# Minibinder variants against a Knr4/Smi1-like protein

The target is a Knr4/Smi1-like domain-containing protein from Pseudomonadota.

Target sequence: MKQDWERLEAWLRLNEAKTLADLNSPATTTAIQDLERRLGCSLPSGYIECLKIHAGQQGKAKWLFDGNEFLSLQNVILSWATWNDLLEDGDLEGSTAQSDKGIQAVWWSRGWIPFASNGGGDFLCLDMTPASGGRSGQVIEIFHDFPARKLVAPDFNSWFSNFVGSKLG

Starting binder: LRVEAFTINFQGRVDMDELIRYLQDFLRQHPEYATPDARRALENFERAHQEAVARGRPRHFPGKSAKFFLRHFRRKFLGE

All structures and effects on binding described here are computed, and none is measured experimentally.

## K64R and K76R

Both swaps lie in helix 3 of the starting binder, the first parent. Binder K64 rests against target L92, S95 and W107 and hydrogen-bonds to S95, while binder K76 pairs with target E69 and touches L78. Following these swaps, the target is predicted to be bound worse than by the parent.

The arginines keep the polar links but lose target W107 and L78, with binder R76 moving onto target N75. Lysine may pack better at either site despite the equal charge.

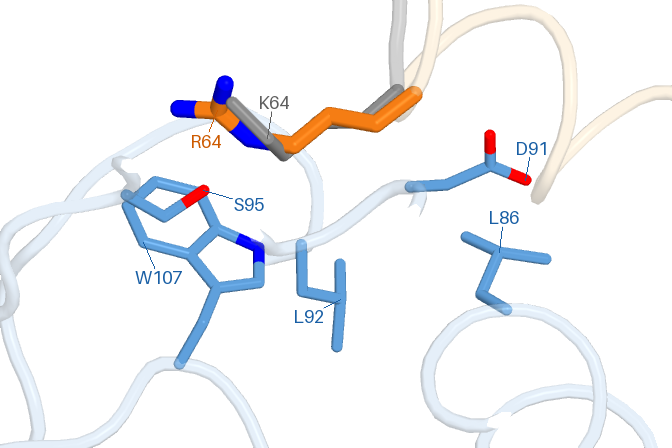
K64R near target L92, S95 and W107, with the old side chain gray, the new one orange and target residues blue. These views use one predicted model apiece and draw its polar contacts as dashes; some don't hold up in repeat predictions, and the text doesn't count them.

## R71G and K76M

In helix 3, binder R71 touches target L86 and forms a salt bridge with D89, and binder K76 bridges to target E69. This variant is expected to show much weaker binding than the parent.

The model cannot place it reliably, so its contacts are unknown. Losing the charges and putting a flexible glycine in a helix could both contribute.

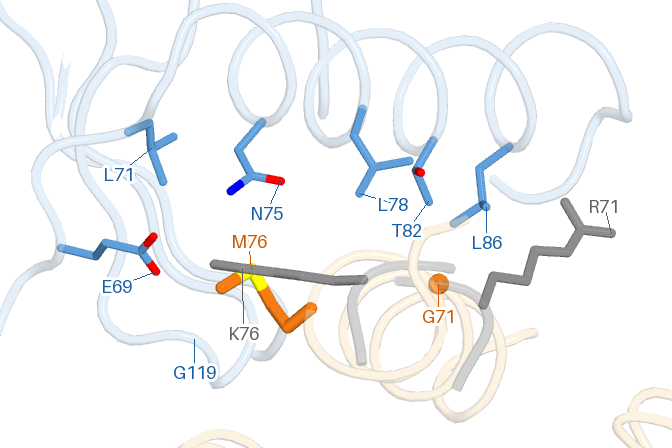
R71G and K76M laid onto the parent's pose, near target E69, L78 and L86.

## F68R

Binder F68, in helix 3, sits among target T82, W83, L86, G121 and F123. In the prediction, F68R greatly weakens binding to the target.

The arginine still touches target W83 but turns to polar D91 and S95. The binder shifts, and its K64 loses target L92, S95 and W107. A charged group probably suits this largely hydrophobic pocket poorly.

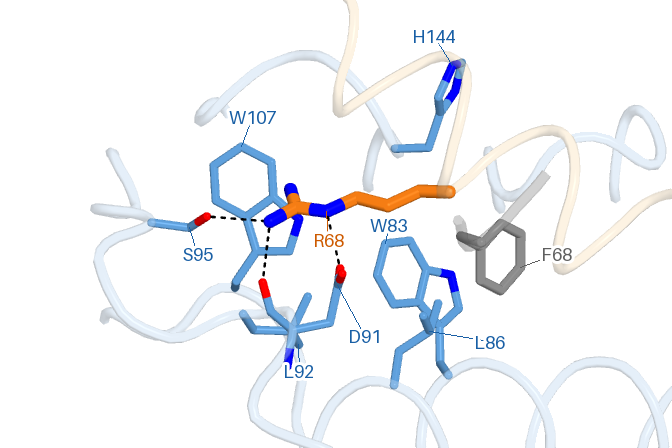
F68R with target W83, D91 and S95.

## T35H and R75T

Binder T35, in a loop, only grazes target K60. Binder R75, in helix 3, touches target L78, hydrogen-bonds to T82 and pairs with D85. From what the model says, the two swaps likely diminish binding sharply.

No dependable pose emerges. A short, neutral threonine is unlikely to replace the interactions of R75, although T35H may share the blame.

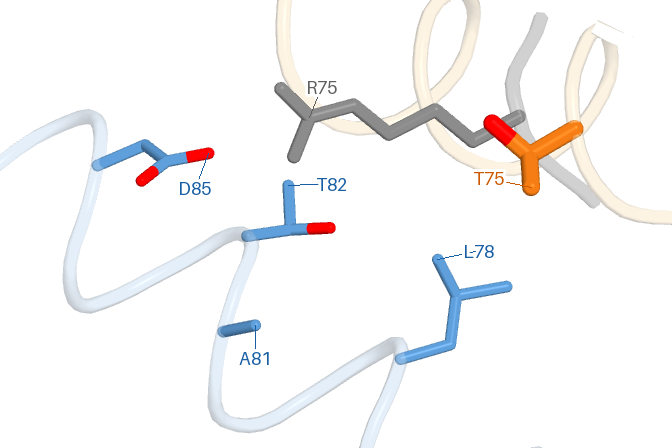
R75T with target L78, T82 and D85.

## F68L

This swap puts leucine in place of the binder's aromatic ring in the pocket around target T82, W83 and F123. The substitution greatly reduces predicted affinity relative to the parent.

Leucine keeps target W83, L86 and G121 and adds H144, but misses T82 and F123. Binder R71 also leaves target L86. Hydrophobicity alone seems insufficient, and the pocket probably needs the size and flat shape of the ring.

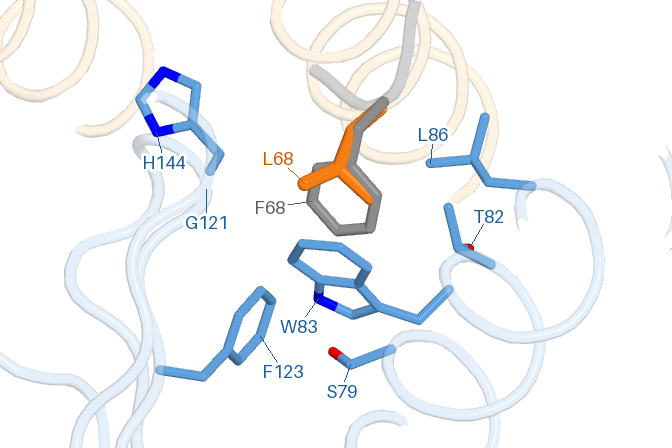
F68L with target T82, W83, F123 and H144.

## H72N

Binder H72, in helix 3, lies against target S79 and hydrogen-bonds to it. Following H72N, the target is expected to be bound about as well as by the parent.

Asparagine instead touches and hydrogen-bonds to target T82. One hydroxyl partner apparently substitutes for another, and the swap is not kept.

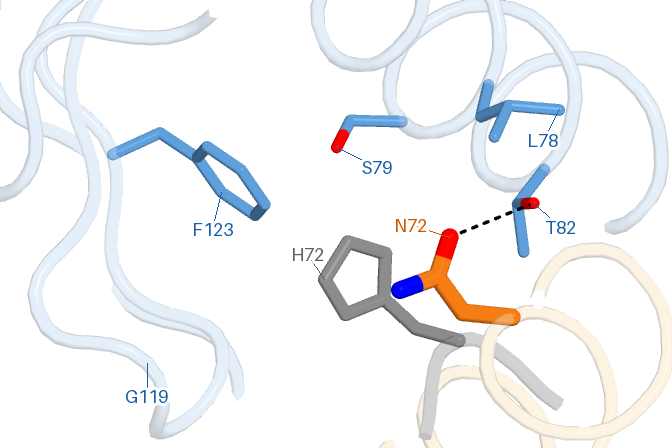
H72N with target S79 and T82.

## R40L

Binder R40, in helix 2, leans on target W63. The R40L variant is predicted to show weaker binding than the parent.

Leucine also reaches target W63, and binder R71 gains target T82, so the contacts do not explain the drop. Arginine may offer the indole ring a cation–π attraction that leucine cannot.

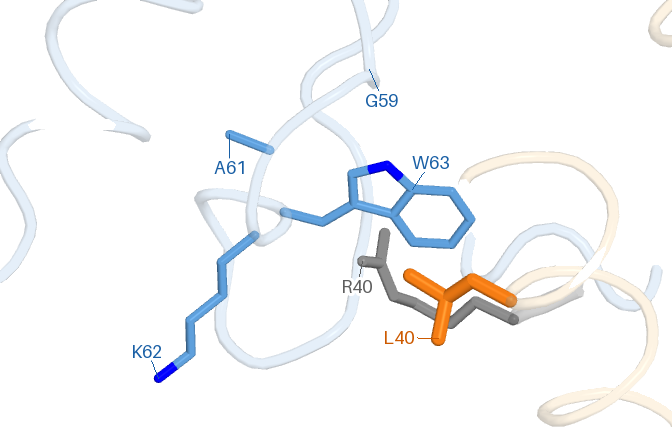
R40L with target K62 and W63.

## F61M and K67E

Binder F61, in strand 2, has no stable target contact, while K67 in helix 3 forms a salt bridge with target D91. Together the swaps greatly weaken modelled binding.

Binder E67 loses the bridge and touches target L86. Binder M61 reaches target S95 and W107, while binder K64 gives up W107 and its hydrogen bond to S95 and moves to target D91. Charge reversal near an aspartate and displacement of K64 are both plausible causes.

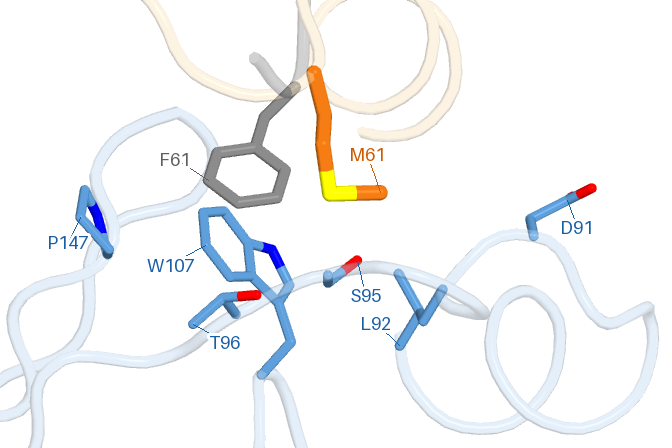
F61M with target D91, S95 and W107.

## L42I

Binder L42, in helix 2, makes no lasting contact with the target. From what the model says, L42I likely enhances binding, and this variant becomes the parent.

Isoleucine stays off the target too. Elsewhere, binder R57 gains target F143, and binder R75 loses its hydrogen bond to target T82. The benefit is probably indirect, perhaps through altered packing within the binder.

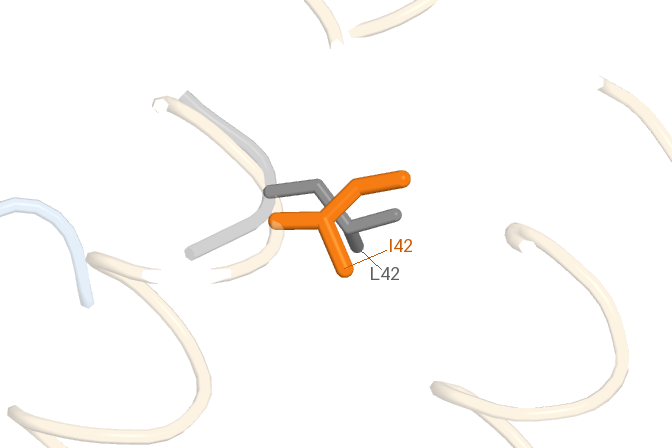
L42I, with the old binder laid onto the new pose and no target residue close enough to draw.

## R57A

In the new parent, binder loop residue R57 forms salt bridges with target D122 and D145 and lies against F143 and F146. The R57A substitution reduces computed affinity for the target.

Alanine retains only target F146. Binder F68 picks up target L86, but this apparently does not make up for losing the link to the acidic pair.

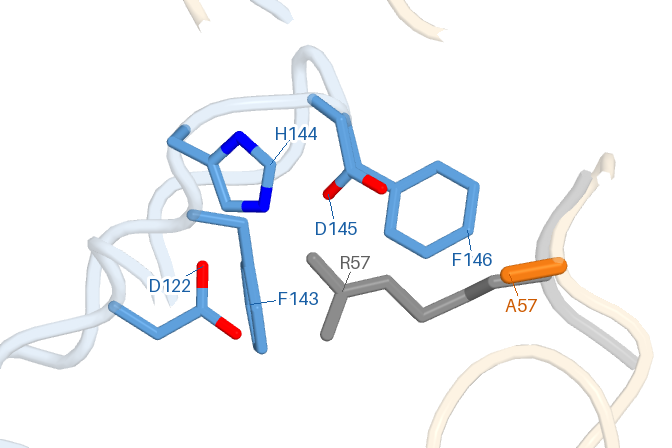
R57A with target D122, F143, D145 and F146.

## F68I and K76E

In helix 3 of the parent, F68 contacts target T82, W83, G121 and F123, and K76 touches target L78. Following these swaps, the target is predicted to be bound far worse than by the parent.

The pose is too uncertain to assign contacts. A poor fit of β-branched isoleucine would agree with F68L, but the charge reversal at binder position 76 could also matter.

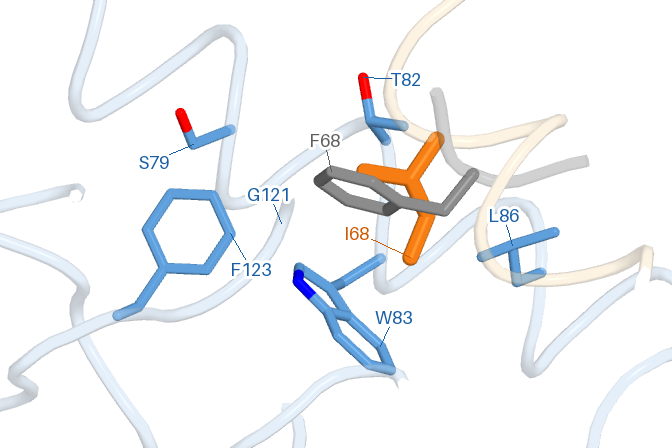
F68I with target T82, W83 and F123.

## F6L and F61I

Binder F6, in a loop, has no consistent target partner, while F61 in strand 2 now touches target H144. This variant is predicted to show stronger binding than the parent, and both swaps are carried forward.

Binder I61 keeps target H144, and binder R71 gains a hydrogen bond to the backbone of target D85. Packing is lost between binder R57 and target F143, and between binder H72 and target S79. The smaller side chains may let the binder settle differently, but neither swap can be credited alone.

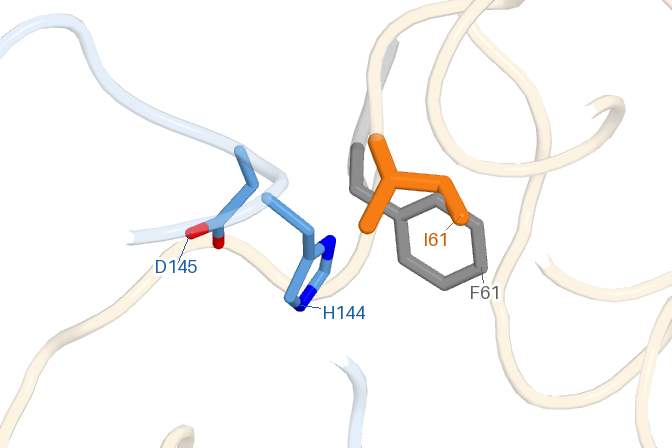
F61I with target H144 and D145.

## R57N

This swap puts a shorter, neutral amide in the binder loop where R57 pairs with target D122 and D145. R57N is predicted to weaken binding to the target severely.

Asparagine touches only target F146, and the binder shifts, rearranging its helix 2 contacts and pulling its P62 off target D145. Together with R57A, this suggests that the site needs a long, positive side chain. Why asparagine costs more than alanine is unclear, and the two parents differ.

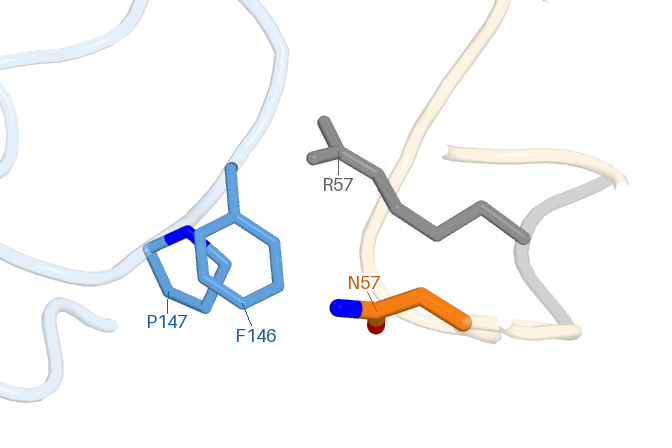
R57N near target F146 and P147, with the old binder laid onto the new pose.

## F45L

Binder F45, in helix 2, rests on target G120. From what the model says, F45L likely enhances binding, so it joins the parent.

Leucine only brushes target G119 and G120. Binder F68 gains target L86, while binder R71 leaves target L86 and D91, touches T82 and trades its backbone hydrogen bond with D85 for a salt bridge. Less bulk against the target's glycine-rich loop may help helix 3 seat itself.

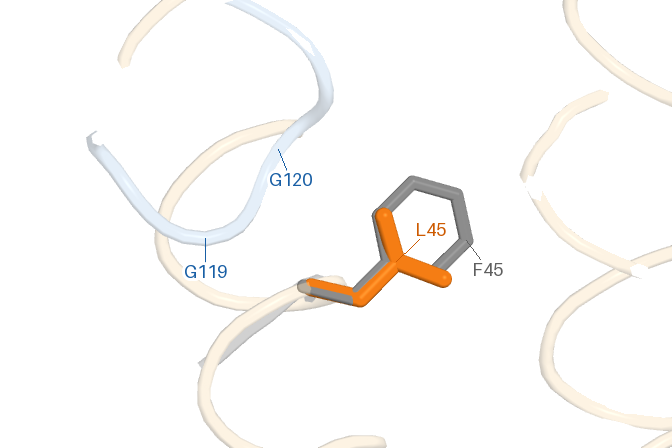
F45L with target G119 and G120.

## K64D

Binder K64, in helix 3, lies along target L92 and W107 and hydrogen-bonds to S95. The K64D substitution greatly reduces expected affinity compared with the parent.

Aspartate loses these contacts and sits against the like-charged target D91. Elsewhere, binder S65 loses a hydrogen bond to target H144, and binder R71 its bridge to target D85. Short reach and repulsion probably act together.

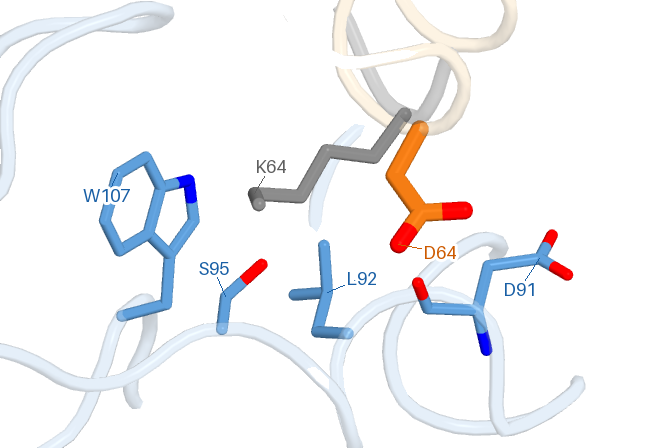
K64D with target D91, L92, S95 and W107.

## Final design and what the target wants

The best design carries F6L, L42I, F45L and F61I. It is predicted to bind far better than the starting binder, and its interface is modelled with confidence.

Final binder: LRVEALTINFQGRVDMDELIRYLQDFLRQHPEYATPDARRAIENLERAHQEAVARGRPRHIPGKSAKFFLRHFRRKFLGE

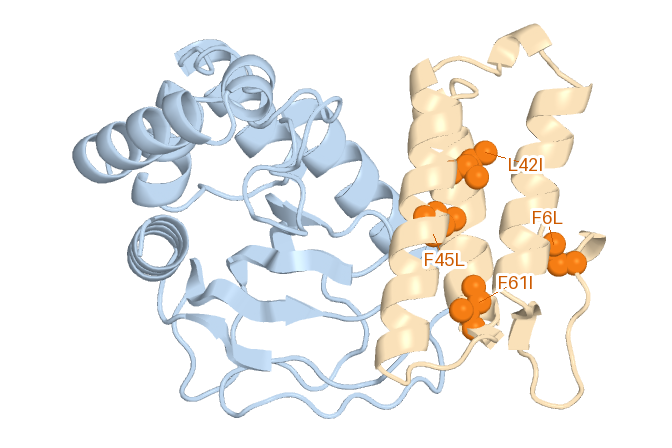
The final complex, with the target pale blue, the binder pale orange and side chains that differ from the start as orange spheres.

The predictions favor an interface built on binder helix 3, with phenylalanine at 68 in the pocket of target T82, W83, L86 and F123, and lysine at 64 against target L92, S95 and W107. Around this center, positive side chains meet the target's aspartates: binder R57 pairs with target D122 and D145, binder K67 with target D91, and binder R71 and R75 with target D85. Support for K67, R71 and R75 comes only from paired swaps.

Elsewhere on the binder, arginine is preferred to leucine at 40, and position 72 accepts histidine or asparagine. At the margins, the models favor isoleucine at 42, leucine at 45, and L6 together with I61. They disfavor replacing the ring at 68 with an aliphatic or charged group, shortening R57, and placing acidic residues near target D91.